The target was the UPF0102 protein COLSTE_01616 from Collinsella.

Target sequence: MGADKNRKRVGEILDRAMEGEPELLDARHVEEMPPKVLGALGEELAARYLESRGYEIVERNYRCCEGEADLVVYDPSSEEVVLVEVKARRGHEADCYPEEAVSRSKRRRYRRIAHQFIADHYPCPSIRFDVIAVSFDTVSVGEIRHLYGAFDWEAGQ

Starting minibinder sequence: MSFLEKLEKNFNAFVAKDGNKLFIFVPKSKAEAVRKLLKDFKKNPLLFKVDDDGLTPEEAIEEVLKR

Structure prediction before any mutation:
Amino acid sequence: MGADKNRKRVGEILDRAMEGEPELLDARHVEEMPPKVLGALGEELAARYLESRGYEIVERNYRCCEGEADLVVYDPSSEEVVLVEVKARRGHEADCYPEEAVSRSKRRRYRRIAHQFIADHYPCPSIRFDVIAVSFDTVSVGEIRHLYGAFDWEAGQ
Amino acid sequence: MSFLEKLEKNFNAFVAKDGNKLFIFVPKSKAEAVRKLLKDFKKNPLLFKVDDDGLTPEEAIEEVLKR
């Protein structure tokens, strides 16, 4: 319920930005967004970006007993299911790489979520873990960084 | 060839549509040129810069090895 509300709110923001209010996506307005709305905006932009690159959106906000993944997508070029961590950042953070924000415990949780996804969708293609960072600068143009295979499948790495 | 297809071919742009929303993703090096081409559109497509051009780890390694 909350994810749908925030996604609908993001859709309204994007419509307004396209129809004459592009400043709604600049750093000043993004700075004022509630964190859940900013997260949903980042997820929406990441999903559109991945679709533009030929990925198929398998599931948004996948939930299981081990936790929740923001996006689950299929990469047909590598034939992989990809669990995607989305990071939406306020302002310009040129030296803030997404891998720095993915702690060892979070990587461990993602691996457990992947095991559950495989069990629920067997047979399942190989799984990859990606990070997408979305940031906004002082002009109404966002920036996307896509880190492929941001951490390994294997435990302890 | 449509205008969007020309963006994809000539500017290495990637395009997604969601209803009447248009999302355009371009390499950072080409973002300003594309912004200028879009400024006369009736609606403002949502333009985003892509930092690494969306390369896979394997593709990124291959680019380094070409040096």

Every structure and effect described here came from prediction rather than measurement, and real binding may differ.

## Positions 54 and 64

We begin with lysine in place of the binder's loop residue Gly54, whose backbone hydrogen-bonded to the target's Arg53, and glutamine in place of Val64, a helix residue with no steady contact. With both in place, predicted binding rose, and this mutant became the reference.

Lys54 lay against the target's Tyr148, and Gln64 hydrogen-bonded to the backbone of its Asp95. Binder residues 51 and 55 also gained backbone hydrogen bonds to the target's His146 and Tyr148. Longer backbone pairing may have helped, though neither substitution could be credited alone.

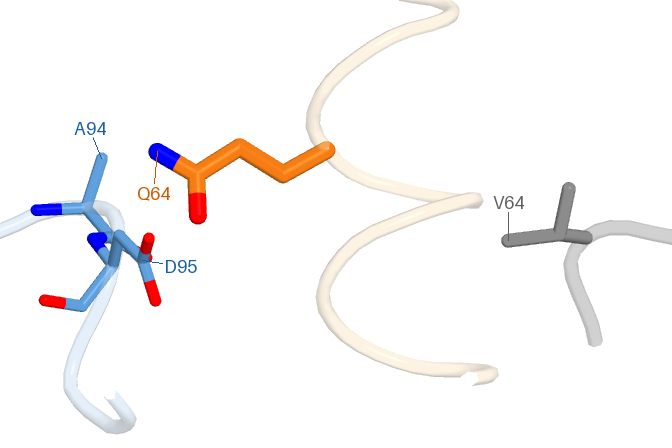
Glutamine in place of Val64 near target Ala94 and Asp95, with the old binder laid onto the new pose, the old side chain gray, the new one orange and target residues blue. Throughout, dashed lines are the polar contacts of just the one model drawn; the text follows the consensus of the predictions, so the two can differ.

## Position 51

Next came phenylalanine in place of the binder's Asp51, which formed a salt bridge with the target's Arg145 despite sitting near its Glu143. Predicted affinity diminished against the reference.

The ring touched both target residues, but the salt bridge and the backbone bond to His146 were gone. Nonpolar contact was probably a poor exchange for charge pairing.

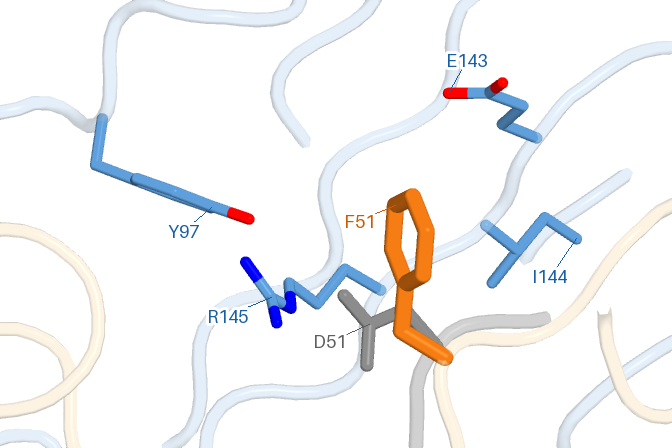
Phenylalanine in place of Asp51, with target Tyr97, Glu143, Ile144 and Arg145.

## Positions 16 and 55

This mutant had arginine in place of Ala16, a first-strand residue touching the target's Arg48 and Ser52, and alanine in place of Leu55, whose backbone bonded to the target's Tyr148. The pair was a large loss for predicted binding.

Arg16 formed a salt bridge with the target's Glu51 but brought positive charge close to Arg48. Ala55 only grazed Tyr148, and the backbone bonds to Tyr148 and His146 disappeared. Repulsion, a loosened loop or both could have been responsible.

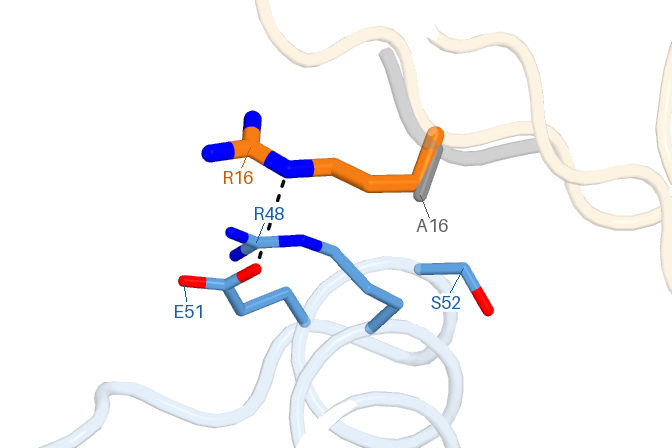
Arginine in place of Ala16, with target Arg48, Glu51 and Ser52.

## Position 53

Here we had glutamate in place of the binder's Asp53, a loop residue that just brushed the target's Arg145. Predicted binding was essentially preserved, and the reference stayed unchanged.

Glu53 found no steady partner, and the neighboring Asp52 lost its bonds to the target's Tyr49 and Arg53. Keeping the charge at a peripheral position presumably made the substitution tolerable.

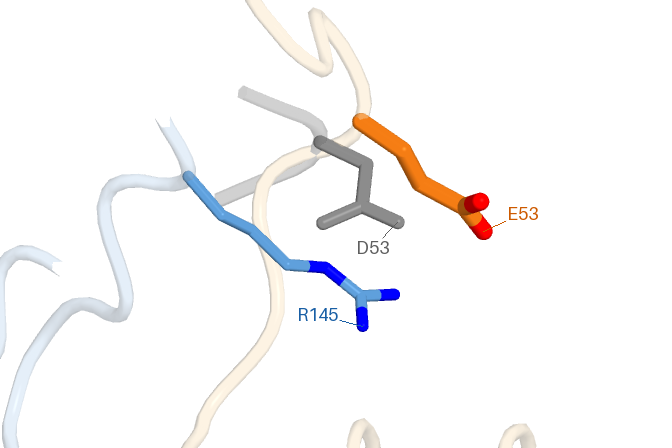
Glutamate in place of Asp53, with target Arg145.

## Positions 21 and 48

The next mutant put glutamine in place of Lys21, which formed a salt bridge with the target's Asp15 and touched Gly11, Leu14 and Met18. It also put tyrosine in place of Phe48, which rested against the target's Leu45 and Gly142. Together they greatly weakened predicted binding.

The binder could no longer be placed reliably. Removing a charge pair and adding a hydroxyl at a nonpolar contact were both plausible causes.

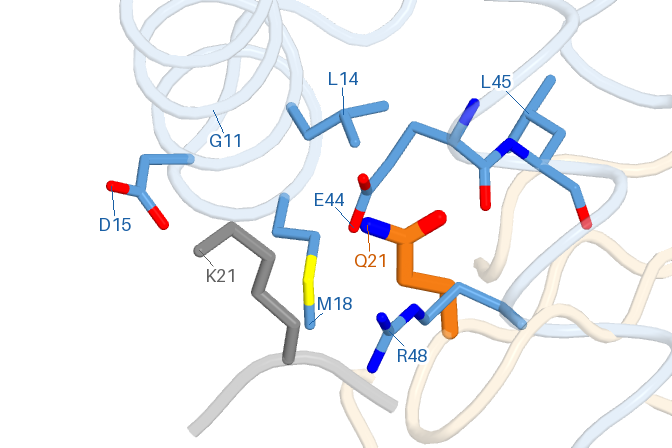
Glutamine in place of Lys21, with the mutant laid onto the reference pose near target Gly11, Leu14, Asp15, Met18, Glu44, Leu45 and Arg48.

## Positions 15 and 47

Two strand substitutions followed: threonine in place of Val15, which grazed the target's Ser52, and phenylalanine in place of Leu47, which lightly touched its residues 140 to 142. With these in place, predicted binding rose, and both were carried into the new reference.

Thr15 remained marginal, while Phe47 settled against the target's Val141. That hydrophobic contact was the likelier explanation, although it was never tested alone.

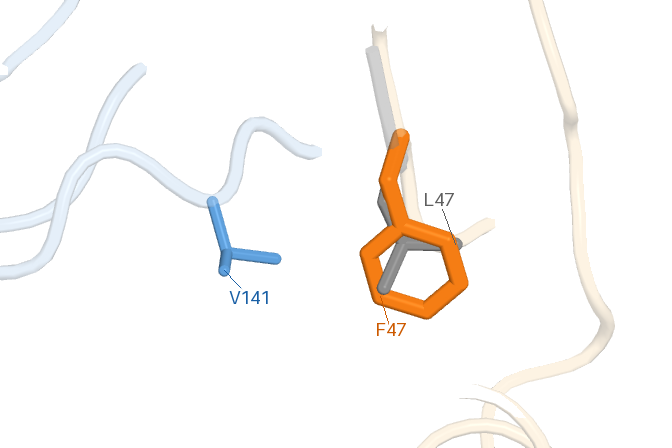
Phenylalanine in place of Leu47, with target Val141.

## Positions 14 and 25

Now consider histidine in place of Phe14 and valine in place of Phe25. These binder rings lay along a target helix, Phe14 against Ser52 and Arg53, and Phe25 against Arg48, Tyr49 and Ser52, as well as strand residue Ile144. Predicted affinity fell far below the reference.

His14 kept its neighbors and added a hydrogen bond to Arg53, but Val25 reached only Tyr49. The smaller side chain probably left the space between target helix and strand underfilled, though histidine may have contributed.

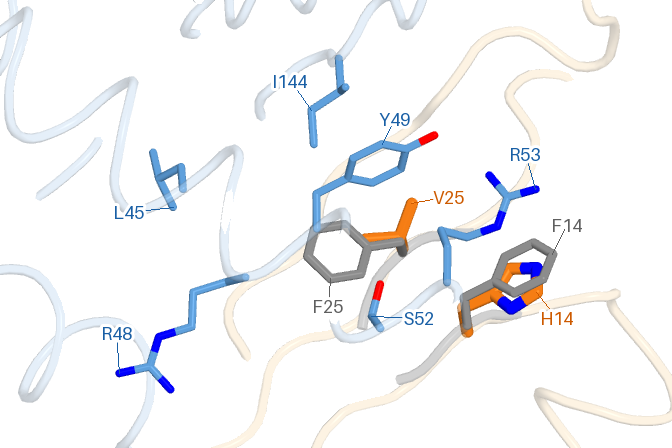
Valine in place of Phe25 and histidine in place of Phe14, with target Leu45, Arg48, Tyr49, Ser52, Arg53 and Ile144.

## Positions 57 and 64

In the binder's third helix came lysine in place of Pro57, which nestled among the target's Ala101, Val102, Leu147 and Ala150, and valine in place of Gln64, by then hydrogen-bonded to the target's Tyr97. This was a large loss for predicted binding.

The binder shifted and lost its backbone bond to Tyr148. Lys57 paired with the target's Glu80, and Val64 touched Ala150. A long, charged side chain likely suited proline's nonpolar niche poorly, but the reversal at 64 could also have mattered.

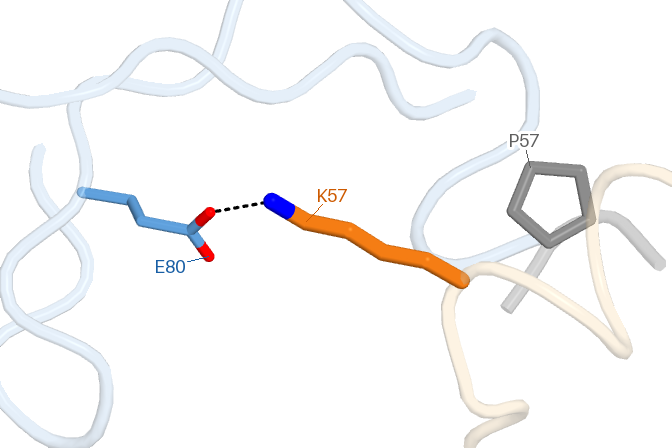
Lysine in place of Pro57 near target Glu80, with the old binder laid onto the new pose.

## Positions 18 and 46

This mutant carried histidine in place of Asp18, which sat near the target's like-charged Glu44, and glutamate in place of Leu46, which touched its Leu14 and Met18. Predicted target binding was greatly diminished.

No dependable binding arrangement emerged. Putting a carboxylate against hydrophobic residues was the more obvious liability, though the substitutions were not separated.

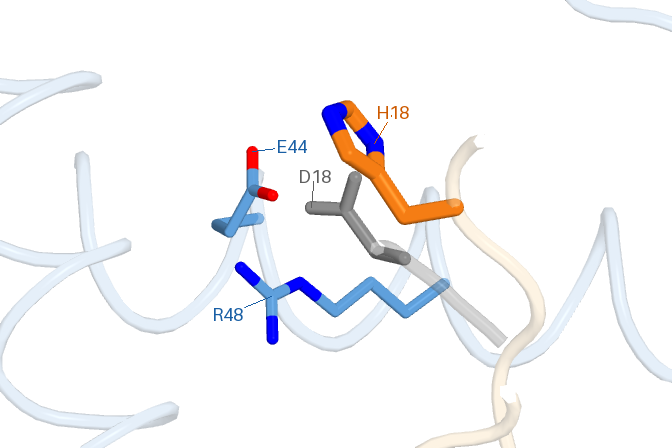
Histidine in place of Asp18, with target Glu44 and Arg48.

## Positions 16 and 21

Then came leucine in place of Ala16, beside the target's Arg48 and Ser52, and phenylalanine in place of Lys21, the partner of its Asp15. They sharply weakened predicted binding.

The binder moved, with Leu16 touching only Arg48 and Phe21 meeting the target's Leu14, Met18 and Leu25. These hydrophobic contacts apparently did not make up for the lost salt bridge and altered seating.

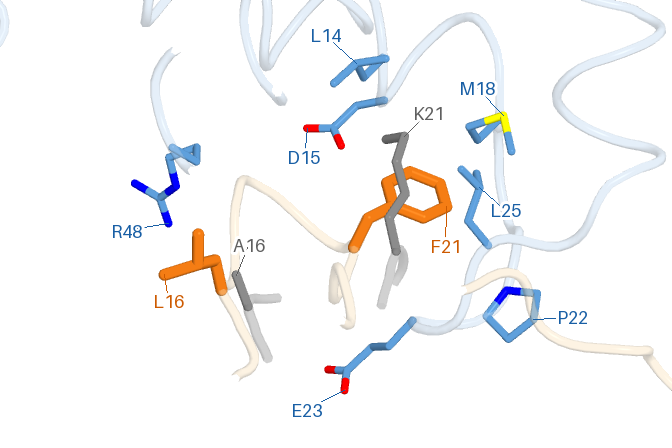
Phenylalanine in place of Lys21 and leucine in place of Ala16, with the old binder laid onto the new pose near target Leu14, Asp15, Met18, Pro22, Glu23, Leu25 and Arg48.

## Positions 21 and 51

Another mutant combined asparagine in place of Lys21 with tyrosine in place of Asp51, residues that formed salt bridges with the target's Asp15 and Arg145, respectively. With these in place, predicted binding fell steeply.

The model found no convincing placement. Neutralizing both side chains probably removed anchors in separate parts of the interface.

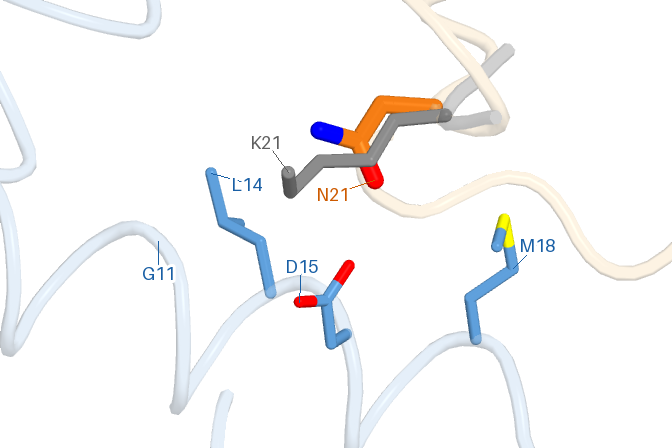
Asparagine in place of Lys21, with the mutant laid onto the reference pose near target Gly11, Leu14, Asp15 and Met18.

## Position 16

Next was tryptophan in place of Ala16, whose methyl group touched the target's Arg48 and Ser52. Predicted affinity improved over the reference, and this mutant took over that role.

Trp16 lay against the target's Arg48 and Glu51 and hydrogen-bonded to the latter. An indole can stack with arginine and donate a hydrogen bond without adding charge, a combination that neither arginine nor leucine offered and that likely explained the gain.

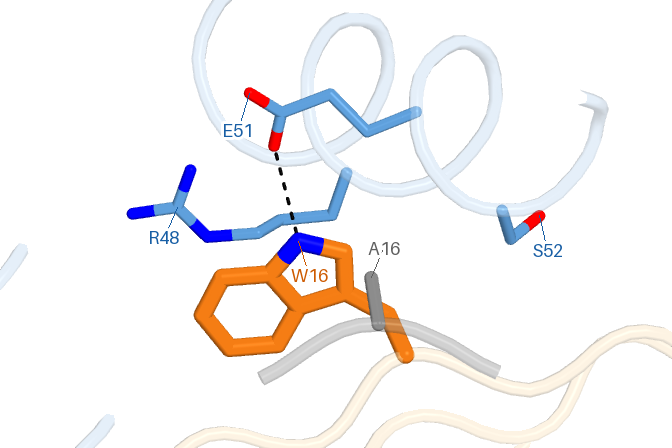
Tryptophan in place of Ala16, with target Arg48, Glu51 and Ser52.

## Positions 49 and 54

We then had leucine in place of Lys49, whose backbone paired with the target's Gly142 and Ile144, and tyrosine in place of Lys54, which leaned on its Tyr148. These were a loss for predicted binding.

Leu49 kept the pairing, and Tyr54 touched the target's Arg53, His146 and Tyr148 and hydrogen-bonded to its Tyr55. Elsewhere, however, the binder's Phe47 left Val141 and its Glu58 lost a salt bridge to Arg107, which may have outweighed the local gains.

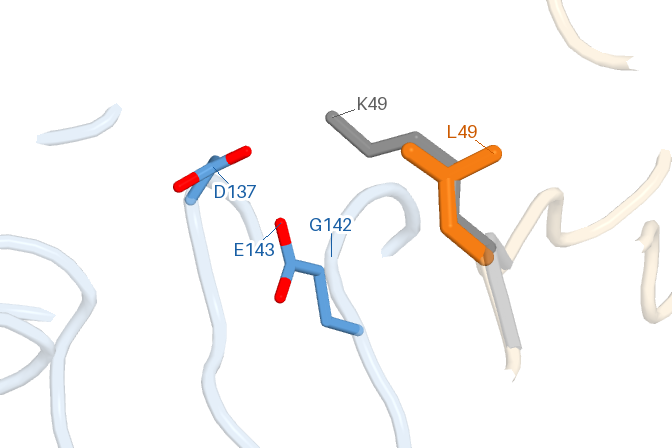
Leucine in place of Lys49, with target Asp137, Gly142 and Glu143.

## Position 22

This mutant had aspartate in place of Leu22, a second-strand residue that only skimmed the target's Met18. Predicted target binding was greatly diminished.

Asp22 skimmed Met18 too, so direct contacts did not explain the drop. Leucine may have supported the binder's own core, where a charge would be disruptive.

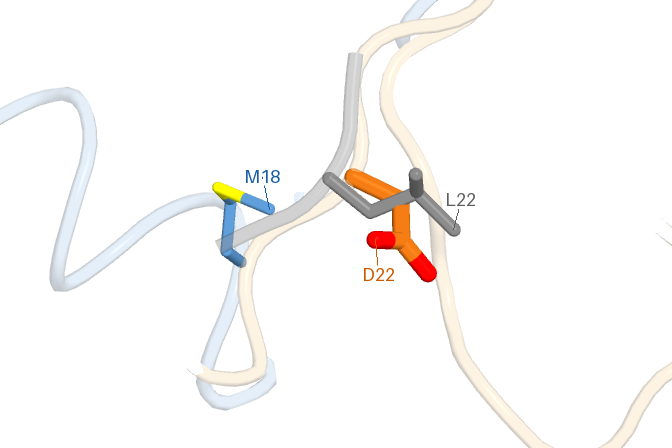
Aspartate in place of Leu22, with target Met18.

## Position 48

Next came aspartate in place of the binder's Phe48, which sat among the target's Leu45, Phe136, Gly142 and Ile144. The substitution severely weakened predicted binding.

The complex could not be modelled with confidence. Aspartate is small and costly to bury, and together with the tyrosine mutant this suggested a pocket suited to a wholly nonpolar side chain.

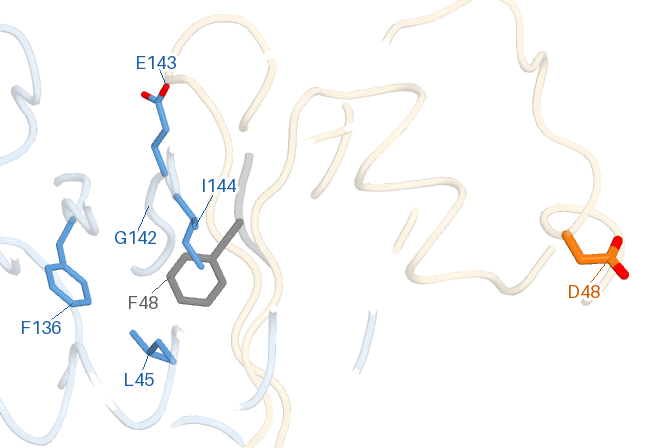
Aspartate in place of Phe48, with the mutant laid onto the reference pose near target Leu45, Phe136, Gly142, Glu143 and Ile144.

## Positions 14 and 25 revisited

Here we had arginine in place of Phe14, beside the target's Ser52 and Arg53, and tyrosine in place of Phe25, which touched its Arg48, Tyr49, Ser52 and Ile144. With both in place, predicted binding fell.

Arg14 lost Ser52 and set its charge beside Arg53, while Tyr25 kept its contacts except for Arg48. Repulsion or a poorer ring fit could each have contributed.

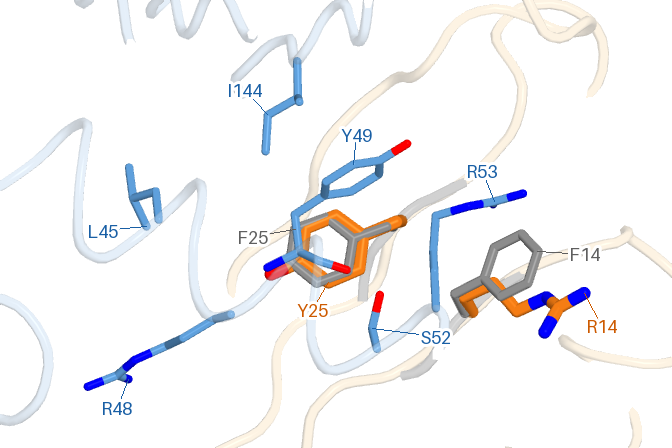
Tyrosine in place of Phe25 and arginine in place of Phe14, with target Leu45, Arg48, Tyr49, Ser52, Arg53 and Ile144.

## The design and its interface

The best design overall was the Trp16 mutant, which also carried Thr15, Phe47, Lys54 and Gln64. Its interface was modelled confidently, and its predicted binding was far better than the starting design's.

Final sequence: MSFLEKLEKNFNAFTWKDGNKLFIFVPKSKAEAVRKLLKDFKKNPLFFKVDDDKLTPEEAIEEQLKR

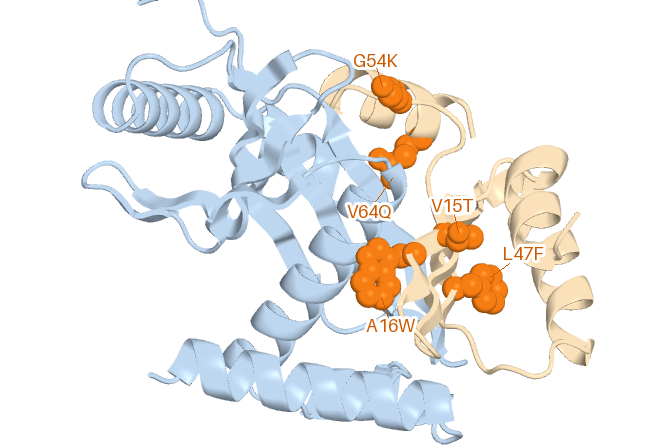
The whole final complex, with the target pale blue, the binder pale orange and side chains that differ from the start as orange spheres.

The predictions favored a binder whose backbone paired with the target's strand, through residue 49 at Gly142 and Ile144 and residue 55 at Tyr148. Beside that pairing they favored Phe48 in the hydrophobic pocket, Phe14 and Phe25 along the target helix, and Trp16 against the target's Arg48 and Glu51. Nonpolar binder residues at 46, 47 and 57 appeared to suit the target's Met18, Val141 and Val102, respectively. Charge was favored where it had a partner, with the binder's Lys21 at Asp15 and its Asp51 at Arg145.

The predictions argued against aspartate at binder positions 22 or 48, and against trading Asp51 for an aromatic ring. On the less direct evidence of paired substitutions, they also discouraged replacing Lys21, shrinking Phe25, putting charge at 46 or 57, and placing arginine at 14 or 16 beside the target's own arginines.